Client: My target is a DUF4351 domain-containing protein from a Polyangiaceae bacterium: MNTQEIMDRFQREAELRGERRGELRGELRGELRGRRNTILHLLRRKFGELPPNIAARIQAANADMLEKLEDKLLFASSLDEVFAP

My starting antibody Fv is: VH: QVQLQESGPGLVKPSQTLSLTCTVSGYSDYDWDPINWIRQHPGKGLEWIGYIVNEEVTAYNPSLKSRVTISRDTSKNQFSLKLSSVTAADTAVYYCARSEVSTMYWGQGTLVTVSS VL: DVVMTQSPLSLPVTLGQPASISCRSSQSLQLSNGETYLEWFQQRPGQSPRLLIYGVSNRYSGVPDRFSGSGSGTDFTLKISRVEAEDVGVYYCYQTPRNPETFGQGTKLEIK

The predicted pose of the binder on its target:
Amino acid sequence: MNTQEIMDRFQREAELRGERRGELRGELRGELRGRRNTILHLLRRKFGELPPNIAARIQAANADMLEKLEDKLLFASSLDEVFAP
Amino acid sequence: QVQLQESGPGLVKPSQTLSLTCTVSGYSDYDWDPINWIRQHPGKGLEWIGYIVNEEVTAYNPSLKSRVTISRDTSKNQFSLKLSSVTAADTAVYYCARSEVSTMYWGQGTLVTVSS
Amino acid sequence: DVVMTQSPLSLPVTLGQPASISCRSSQSLQLSNGETYLEWFQQRPGQSPRLLIYGVSNRYSGVPDRFSGSGSGTDFTLKISRVEAEDVGVYYCYQTPRNPETFGQGTKLEIK
């Protein structure tokens, strides 16, 4: 493998690493969107129509917030309990 | 203790942009409570301007939507209100307020006067 | 917009007597979940508003039990069983289920 071929290979590998990071970021966004949609669906099934400001909370939830919501969803008897510390 | 403090210029000239900040103690990247902006015109009642949840989800009063932007500066944990093309009708005390599910905490308010 | 109409706009009351404030919304504040989203705020002279009642009838923590809320659909009431001097101020009803969120015009409660 000559010098030009080595340099071309390094460049291509750097581009693939950049594409891989973009794919991982997209997969994490997709996972959050899916979990948000699932929790919204479950909350609507359990408590009915959600007020817009409650729905907005779920739409803004990050992974840590979603984990807290998932933990509370089964046993909460009201929306207040779902969002309680 | 939840505390909110509004700050910004008390006087704005007509046609300019009103810009206020709200500093919220104890608000973090994992909070999901809406931060609202609400104004009170002199001798009148309260008007809801809008809210932001964290840094991504917003809702605005349709009567103001074309002129208003609410945003968060995560580096300073501050929330901002920008209202463009102001007139004397925008003179009011401006409040920021944190909505929890069963309560709301208000700042002390800041008077903004729109005058030449 | 949902119009929130308060009555009366001015309410003079003798100390120790009851007070009643009406709020009517132009649309139902009940969602299909069966819950009704109506709040009452108090604004004392020179202060920011503070929450008194949420969900029509639930007193917020630390609110005296002389305050009570009631109503359903579009017709709501805030009652003070015995007015005290510290109750002077403006009272607002507020709705959240409809965009934009809206307040009533306010009811100014005065002693005398």
């Amino acid at each position: 493998m000559n010098t030009q071929e080595i340099m071309d290979r390094f460049q291509r590998e750097a581009e693939l690493r950049g594409e891989r990071r973009g794919e991982l970021r997209g997969e994490l966004r997709g996972e959050l969107r899916g979990r948000r949609n699932t929790i919204l669906h479950l909350l609507r099934r359990k408590f009915g129509e959600l007020p817009p400001n409650i729905a907005a909370r779920i739409q803004a939830a990050n992974a840590d917030m979603l984990e807290k919501l998932e933990d509370k969803l089964l046993f909460a008897s009201s929306l207040d309990e779902v969002f309680a510390p | 203790q939840v505390q909110l403090q509004e700050s910004g210029p008390g006087l704005v000239k007509p046609s300019q942009t009103l810009s206020l900040t709200c500093t919220v103690s104890g608000y973090s990247d994992y909070d999901w409570d809406p931060i609202n902006w609400i104004r009170q015109h002199p001798g009148k009642g309260l008007e809801w301007i809008g809210y932001i949840v964290n840094e991504e989800v917003t809702a605005y009063n349709p009567s103001l939507k074309s002129r208003v932007t609410i945003s968060r500066d995560t580096s300073k944990n501050q929330f901002s209100l920008k209202l463009s093309s102001v007139t004397a009708a925008d003179t009011a005390v401006y409040y920021c307020a944190r909505s929890e599910v069963s309560t709301m905490y208000w700042g002390q308010g800041t008077l903004v006067t729109v005058s030449s | 917009d949902v119009v929130m109409t308060q009555s009366p706009l001015s309410l003079p009351v003798t100390l120790g007597q009851p007070a009643s404030i009406s709020c009517r919304s132009s649309q139902s504040l009940q969602l299909s979940n069966g819950e009704t989203y109506l709040e009452w705020f108090q604004q004392r002279p020179g202060q920011s508003p503070r929450l008194l009642i949420y969900g029509v009838s639930n007193r917020y923590s630390g609110v005296p039990d002389r305050f009570s809320g009631s109503g359903s659909g579009t017709d709501f009431t805030l009652k003070i069983s015995r007015v005290e001097a510290e109750d002077v101020g403006v009272y607002y009803c507020y709705q959240t289920p409809r965009n934009p969120e809206t307040f009533g015009q306010g009811t100014k409660l005065e002693i005398k």

Where does it sit?

Consultant: On a largely helical site, mainly target G48 to L69, plus D80 and F83. Every structure and outcome here is a computed prediction, with nothing measured. Numbering is sequential along each chain, and the parent means the best design so far.

Client: True or false: heavy-chain V101T binds less well than the starting design.

Consultant: True, as predicted. The valine rests against target I54, D80 and F83, and the variant has no reliable pose. Threonine is similar in size, so its hydroxyl may suit this mostly hydrophobic patch poorly.

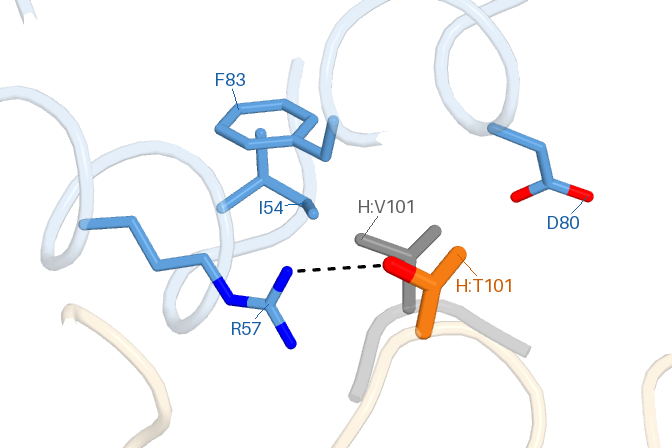
Heavy-chain V101T with target I54, R57, D80 and F83, showing the old side chain gray, the new orange and target residues blue. Dashes in these pictures mark polar contacts in a single prediction; the discussion ignores those that don't recur across predictions.

Client: Up, down or flat: binding after heavy-chain V53I/light-chain N33S?

Consultant: Down, in the prediction. The valine meets target A56 and A60, while the asparagine touches G48 and hydrogen-bonds to the E49 backbone. Isoleucine could crowd the helix, or serine fall short, but the variant's placement is too uncertain to tell.

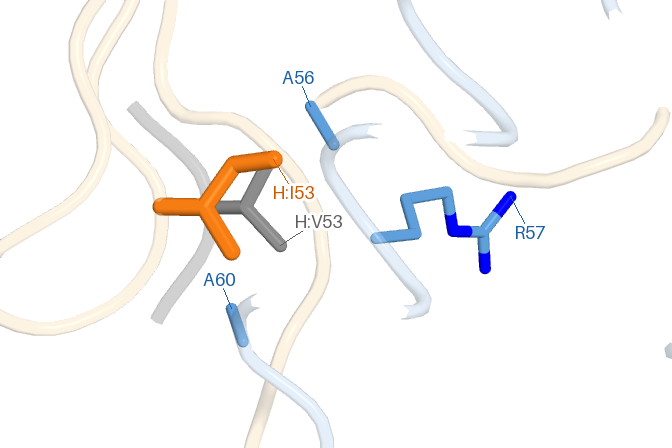
Heavy-chain V53I with target A56, R57 and A60.

Client: If the parent acquires light-chain P97A, which way would binding move?

Consultant: Upward, by a large predicted margin, making this the new parent. Proline only grazes target P52, and alanine grazes P51 and P52. Nearby, heavy-chain Y51 gains a hydrogen bond to the P52 backbone, and light-chain N99 settles against P52. Light-chain S32 shifts a hydrogen bond to target E49's backbone, while heavy-chain V101 leaves D80. Removing the rigid proline may let neighbours fit better.

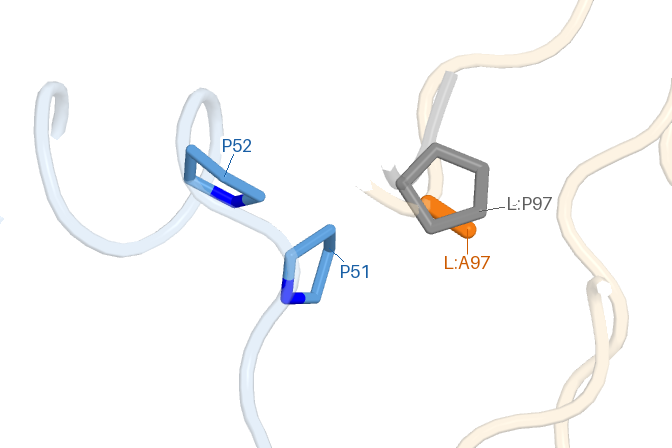
Light-chain P97A with target P51 and P52.

Client: I need something at least as good as the parent. Does light-chain S32R clear that bar?

Consultant: Yes, it roughly matches in predicted binding, though the parent stays. Arginine keeps the bond from its own backbone to target E49 but trades the other hydrogen bond for packing. Heavy-chain Y51 loses its P52 bond and heavy-chain V101 regains D80, so the changes may cancel.

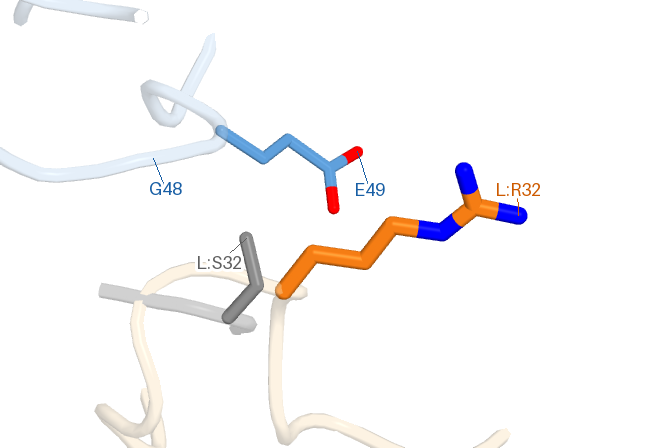
Light-chain S32R with target G48 and E49.

Client: True or false: heavy-chain Y51K weakens binding.

Consultant: True, and the predicted loss is large. Tyrosine hydrogen-bonds to the backbone of target P52 and N53 and lies against N53 and A56. The variant has no dependable pose; flexible, charged lysine probably cannot replace that ring and hydroxyl.

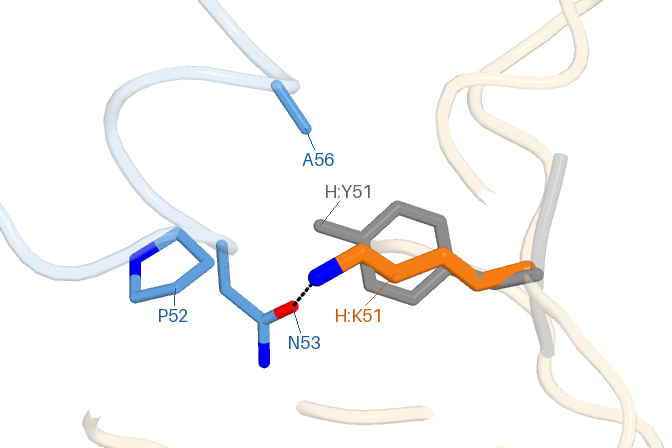
Heavy-chain Y51K with target P52, N53 and A56.

Client: Heavy-chain S99F/light-chain E101R: up, down or flat?

Consultant: Far down, as modelled. The serine's backbone hydrogen-bonds to target R57, and the glutamate brushes N53. The variant cannot be placed confidently, and either added bulk or reversed charge could be responsible.

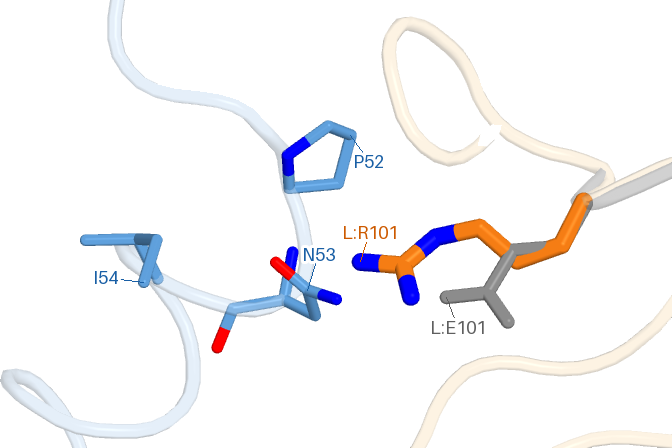
Light-chain E101R, laid onto the parent's pose, with target P52, N53 and I54.

Client: Suppose the parent takes light-chain L31M/N99H. Where does binding go?

Consultant: Downward, the prediction says. Methionine keeps leucine's contacts with target E49 and P51 and adds L50, histidine keeps asparagine's P52 contact, and heavy-chain V101 regains D80. These contacts do not explain the decline.

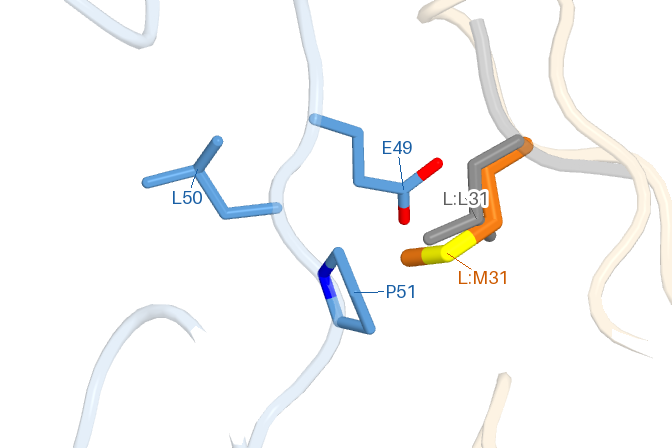
Light-chain L31M with target E49, L50 and P51.

Client: Does light-chain N99D at least equal the parent?

Consultant: Yes, computed binding is about level, and the parent stays. Aspartate sits against target P52 as asparagine does, suggesting this contact tolerates a negative charge of similar shape.

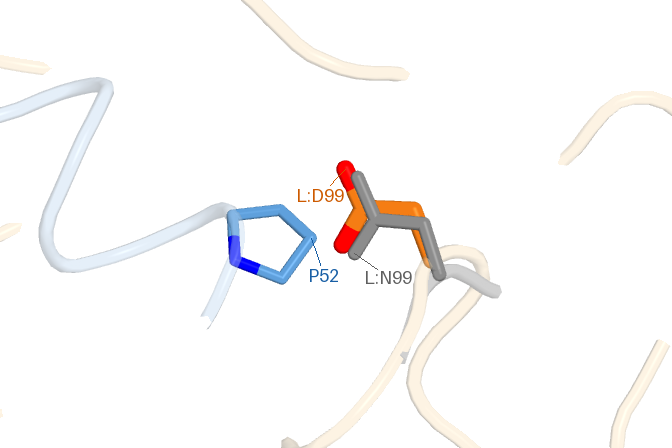
Light-chain N99D with target P52.

Client: True or false: heavy-chain E56P/light-chain S32Y binds less well than the parent.

Consultant: True, with far weaker binding expected. Proline loses glutamate's contact with target A60. Tyrosine trades a hydrogen bond to E49's backbone for packing, and gains elsewhere at D80 and E49 do not compensate. Light-chain S32R makes the same trade harmlessly, so proline is the likelier culprit, though neither substitution is isolated.

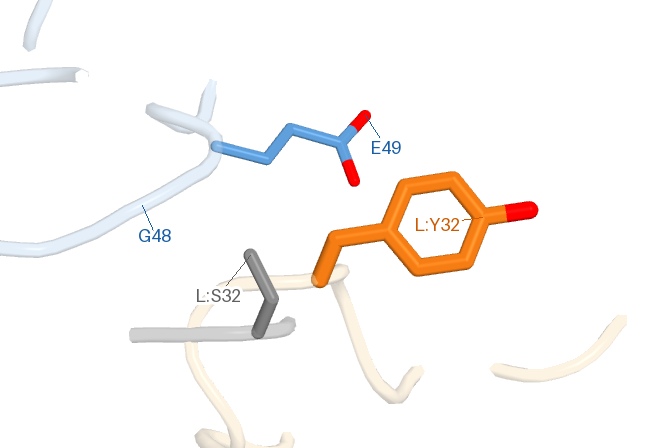
Light-chain S32Y with target G48 and E49.

Client: Up, down or flat after heavy-chain Y30N/V57A?

Consultant: Up, as predicted, and this becomes the parent. Tyrosine only skims target N62, D64 and M65, whereas asparagine hydrogen-bonds to N62. Alanine keeps valine's contacts with A56, Q59 and A60. Heavy-chain N54 now meets A60 and bonds to its backbone, while heavy-chain E56 leaves A60 for a salt bridge with target R36. Smaller side chains may permit closer seating, but the credit belongs to the pair.

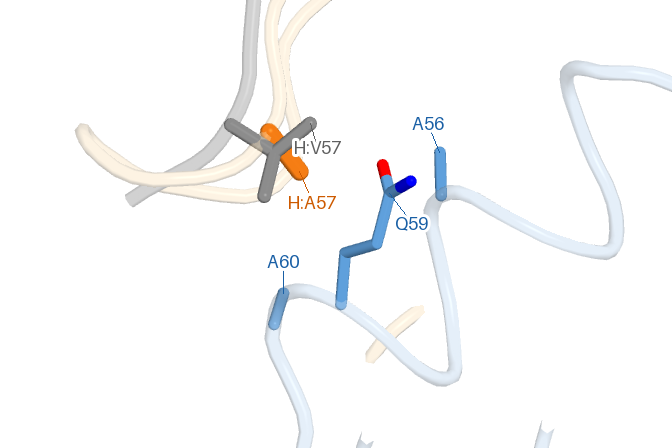
Heavy-chain V57A with target A56, Q59 and A60.

Client: If we add heavy-chain V101M/light-chain L31Y, which way would binding move?

Consultant: Sharply downward, by prediction. Methionine adds target I54 and L79 to valine's D80 and F83, and tyrosine adds L50 to leucine's E49 and P51. However, heavy-chain N54 loses its hold on A60, and light-chain N33 exchanges G48 packing for a backbone bond with F47. The extra bulk may shift the antibody unfavourably.

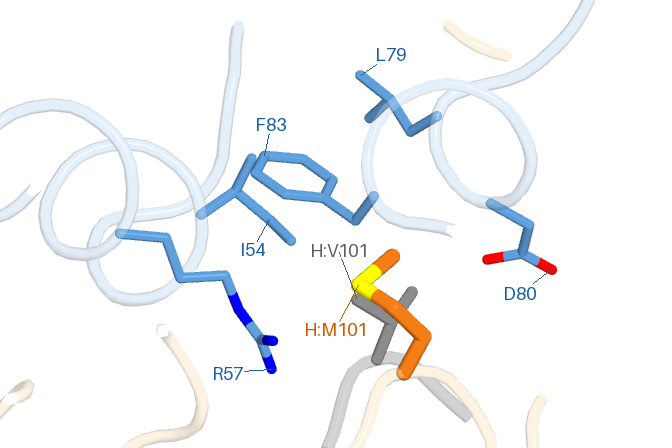
Heavy-chain V101M with target I54, R57, L79, D80 and F83.

Client: Does heavy-chain W32L/light-chain L31Y meet the parent's standard?

Consultant: No, its predicted binding falls far short. The parent's tryptophan covers target R57, A61, M65, L69 and F83, and light-chain L31 touches E49 and P51. No trustworthy pose emerges for the variant. Light-chain L31Y now features in two large losses, which casts suspicion on it without proof.

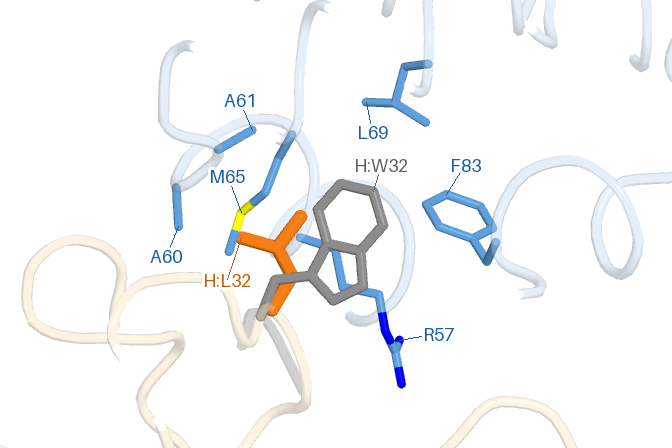
Heavy-chain W32L, laid onto the parent's pose, with target R57, A60, A61, M65, L69 and F83.

Client: True or false: heavy-chain W32L/N54G lowers binding.

Consultant: True, it is modelled as weaker. Leucine keeps target R57, A61 and M65 and adds A60, but gives up L69 and F83. Glycine loses the A60 backbone bond and scarcely reaches that residue. The R36 salt bridge, the P52 backbone bond and an A56 contact also go, suggesting a looser heavy-chain CDR-H2 loop.

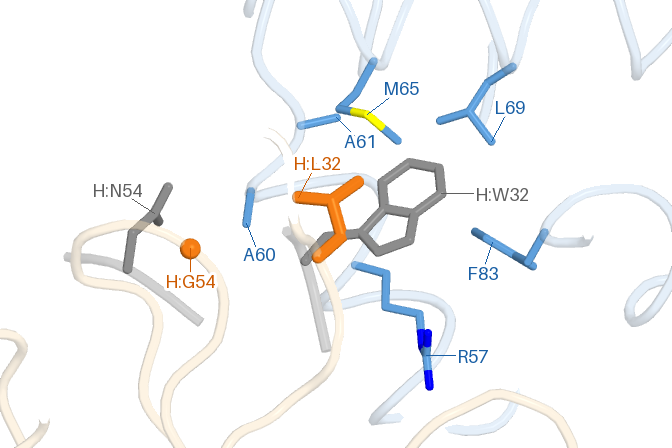
Heavy-chain W32L/N54G with target R57, A60, A61, M65, L69 and F83.

Client: And heavy-chain W32L/V101M: up, down or flat?

Consultant: Up in predicted binding, giving a new parent. Leucine again meets target R57, A60, A61 and M65, releasing L69 and F83. Methionine extends beyond valine's contacts to I54, R57 and L79. Light-chain E101 gains a hydrogen bond to N53, while heavy-chain D29 loses one to N62. Both original side chains touch target F83, so shrinking one may make room for enlarging the other. That could help explain why each fares poorly with other partners.

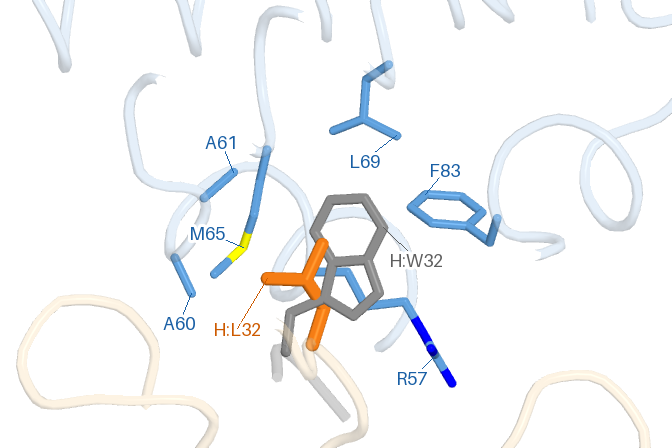
Heavy-chain W32L with target R57, A60, A61, M65, L69 and F83.

Client: Were this parent to acquire heavy-chain N54D, where would binding head?

Consultant: Downward is the expectation. Aspartate still touches target A60 but loses the backbone bond, and heavy-chain L32 and A57 lose A60 too. Asparagine's amide probably donates a hydrogen bond there, which neither aspartate's side chain nor glycine can supply.

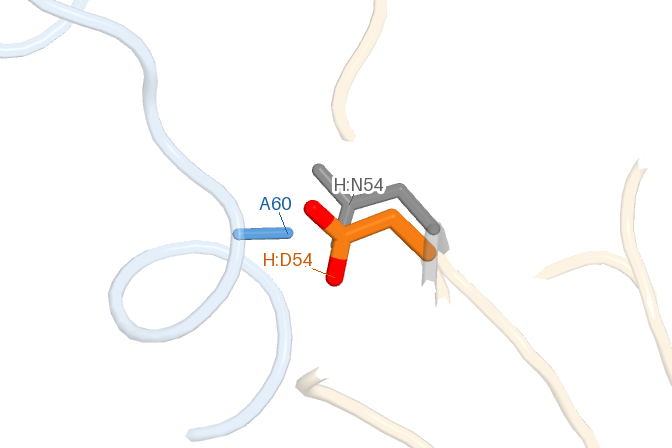
Heavy-chain N54D with target A60.

Client: Is heavy-chain D31E at least as good as the parent?

Consultant: Yes, it is predicted to be about equal, so the parent stays. Aspartate has no steady target contact and glutamate merely brushes target M65, so the extra length apparently matters little.

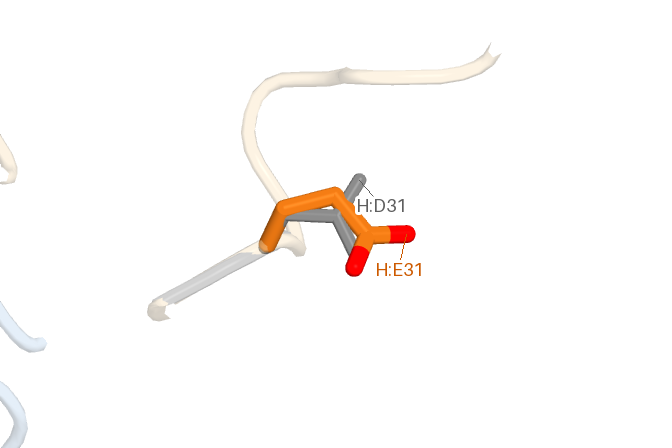
Heavy-chain D31E, with no target residue close enough to draw.

Client: Which design is best overall?

Consultant: The one carrying heavy-chain Y30N/W32L/V57A/V101M and light-chain P97A. It has a confidently modelled interface and far better predicted binding than the start: VH: QVQLQESGPGLVKPSQTLSLTCTVSGYSDNDLDPINWIRQHPGKGLEWIGYIVNEEATAYNPSLKSRVTISRDTSKNQFSLKLSSVTAADTAVYYCARSEMSTMYWGQGTLVTVSS VL: DVVMTQSPLSLPVTLGQPASISCRSSQSLQLSNGETYLEWFQQRPGQSPRLLIYGVSNRYSGVPDRFSGSGSGTDFTLKISRVEAEDVGVYYCYQTARNPETFGQGTKLEIK

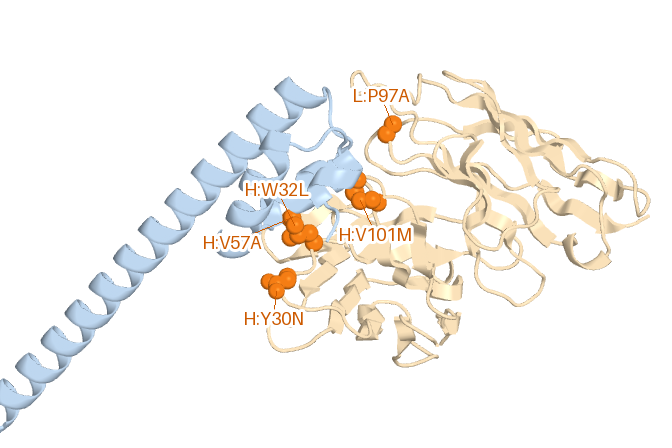
The final complex, with the target pale blue, the binder pale orange and side chains differing from the start as orange spheres.

Client: What does this target want from a binder?

Consultant: The predictions favour hydrophobic side chains of complementary size: heavy-chain L32 against target A61 and M65, paired with heavy-chain M101 against I54, L79 and F83. Compact heavy-chain V53 and A57 suit target A56 and A60.

They also favour hydrogen bonds to the target's backbone, from heavy-chain Y51 and N54 and light-chain S32 and N33. Acidic heavy-chain D33 and E56 pair with target R57 and R36, respectively. Near target P51 and P52, light-chain position 97 does better with alanine than proline.

They argue against heavy-chain V101T, Y51K and N54D. Heavy-chain E56P and S99F, light-chain E101R and replacements of light-chain L31 also deserve caution, though that evidence comes only from paired substitutions. Extra contacts alone do not ensure better predicted binding; the side chains must fit together.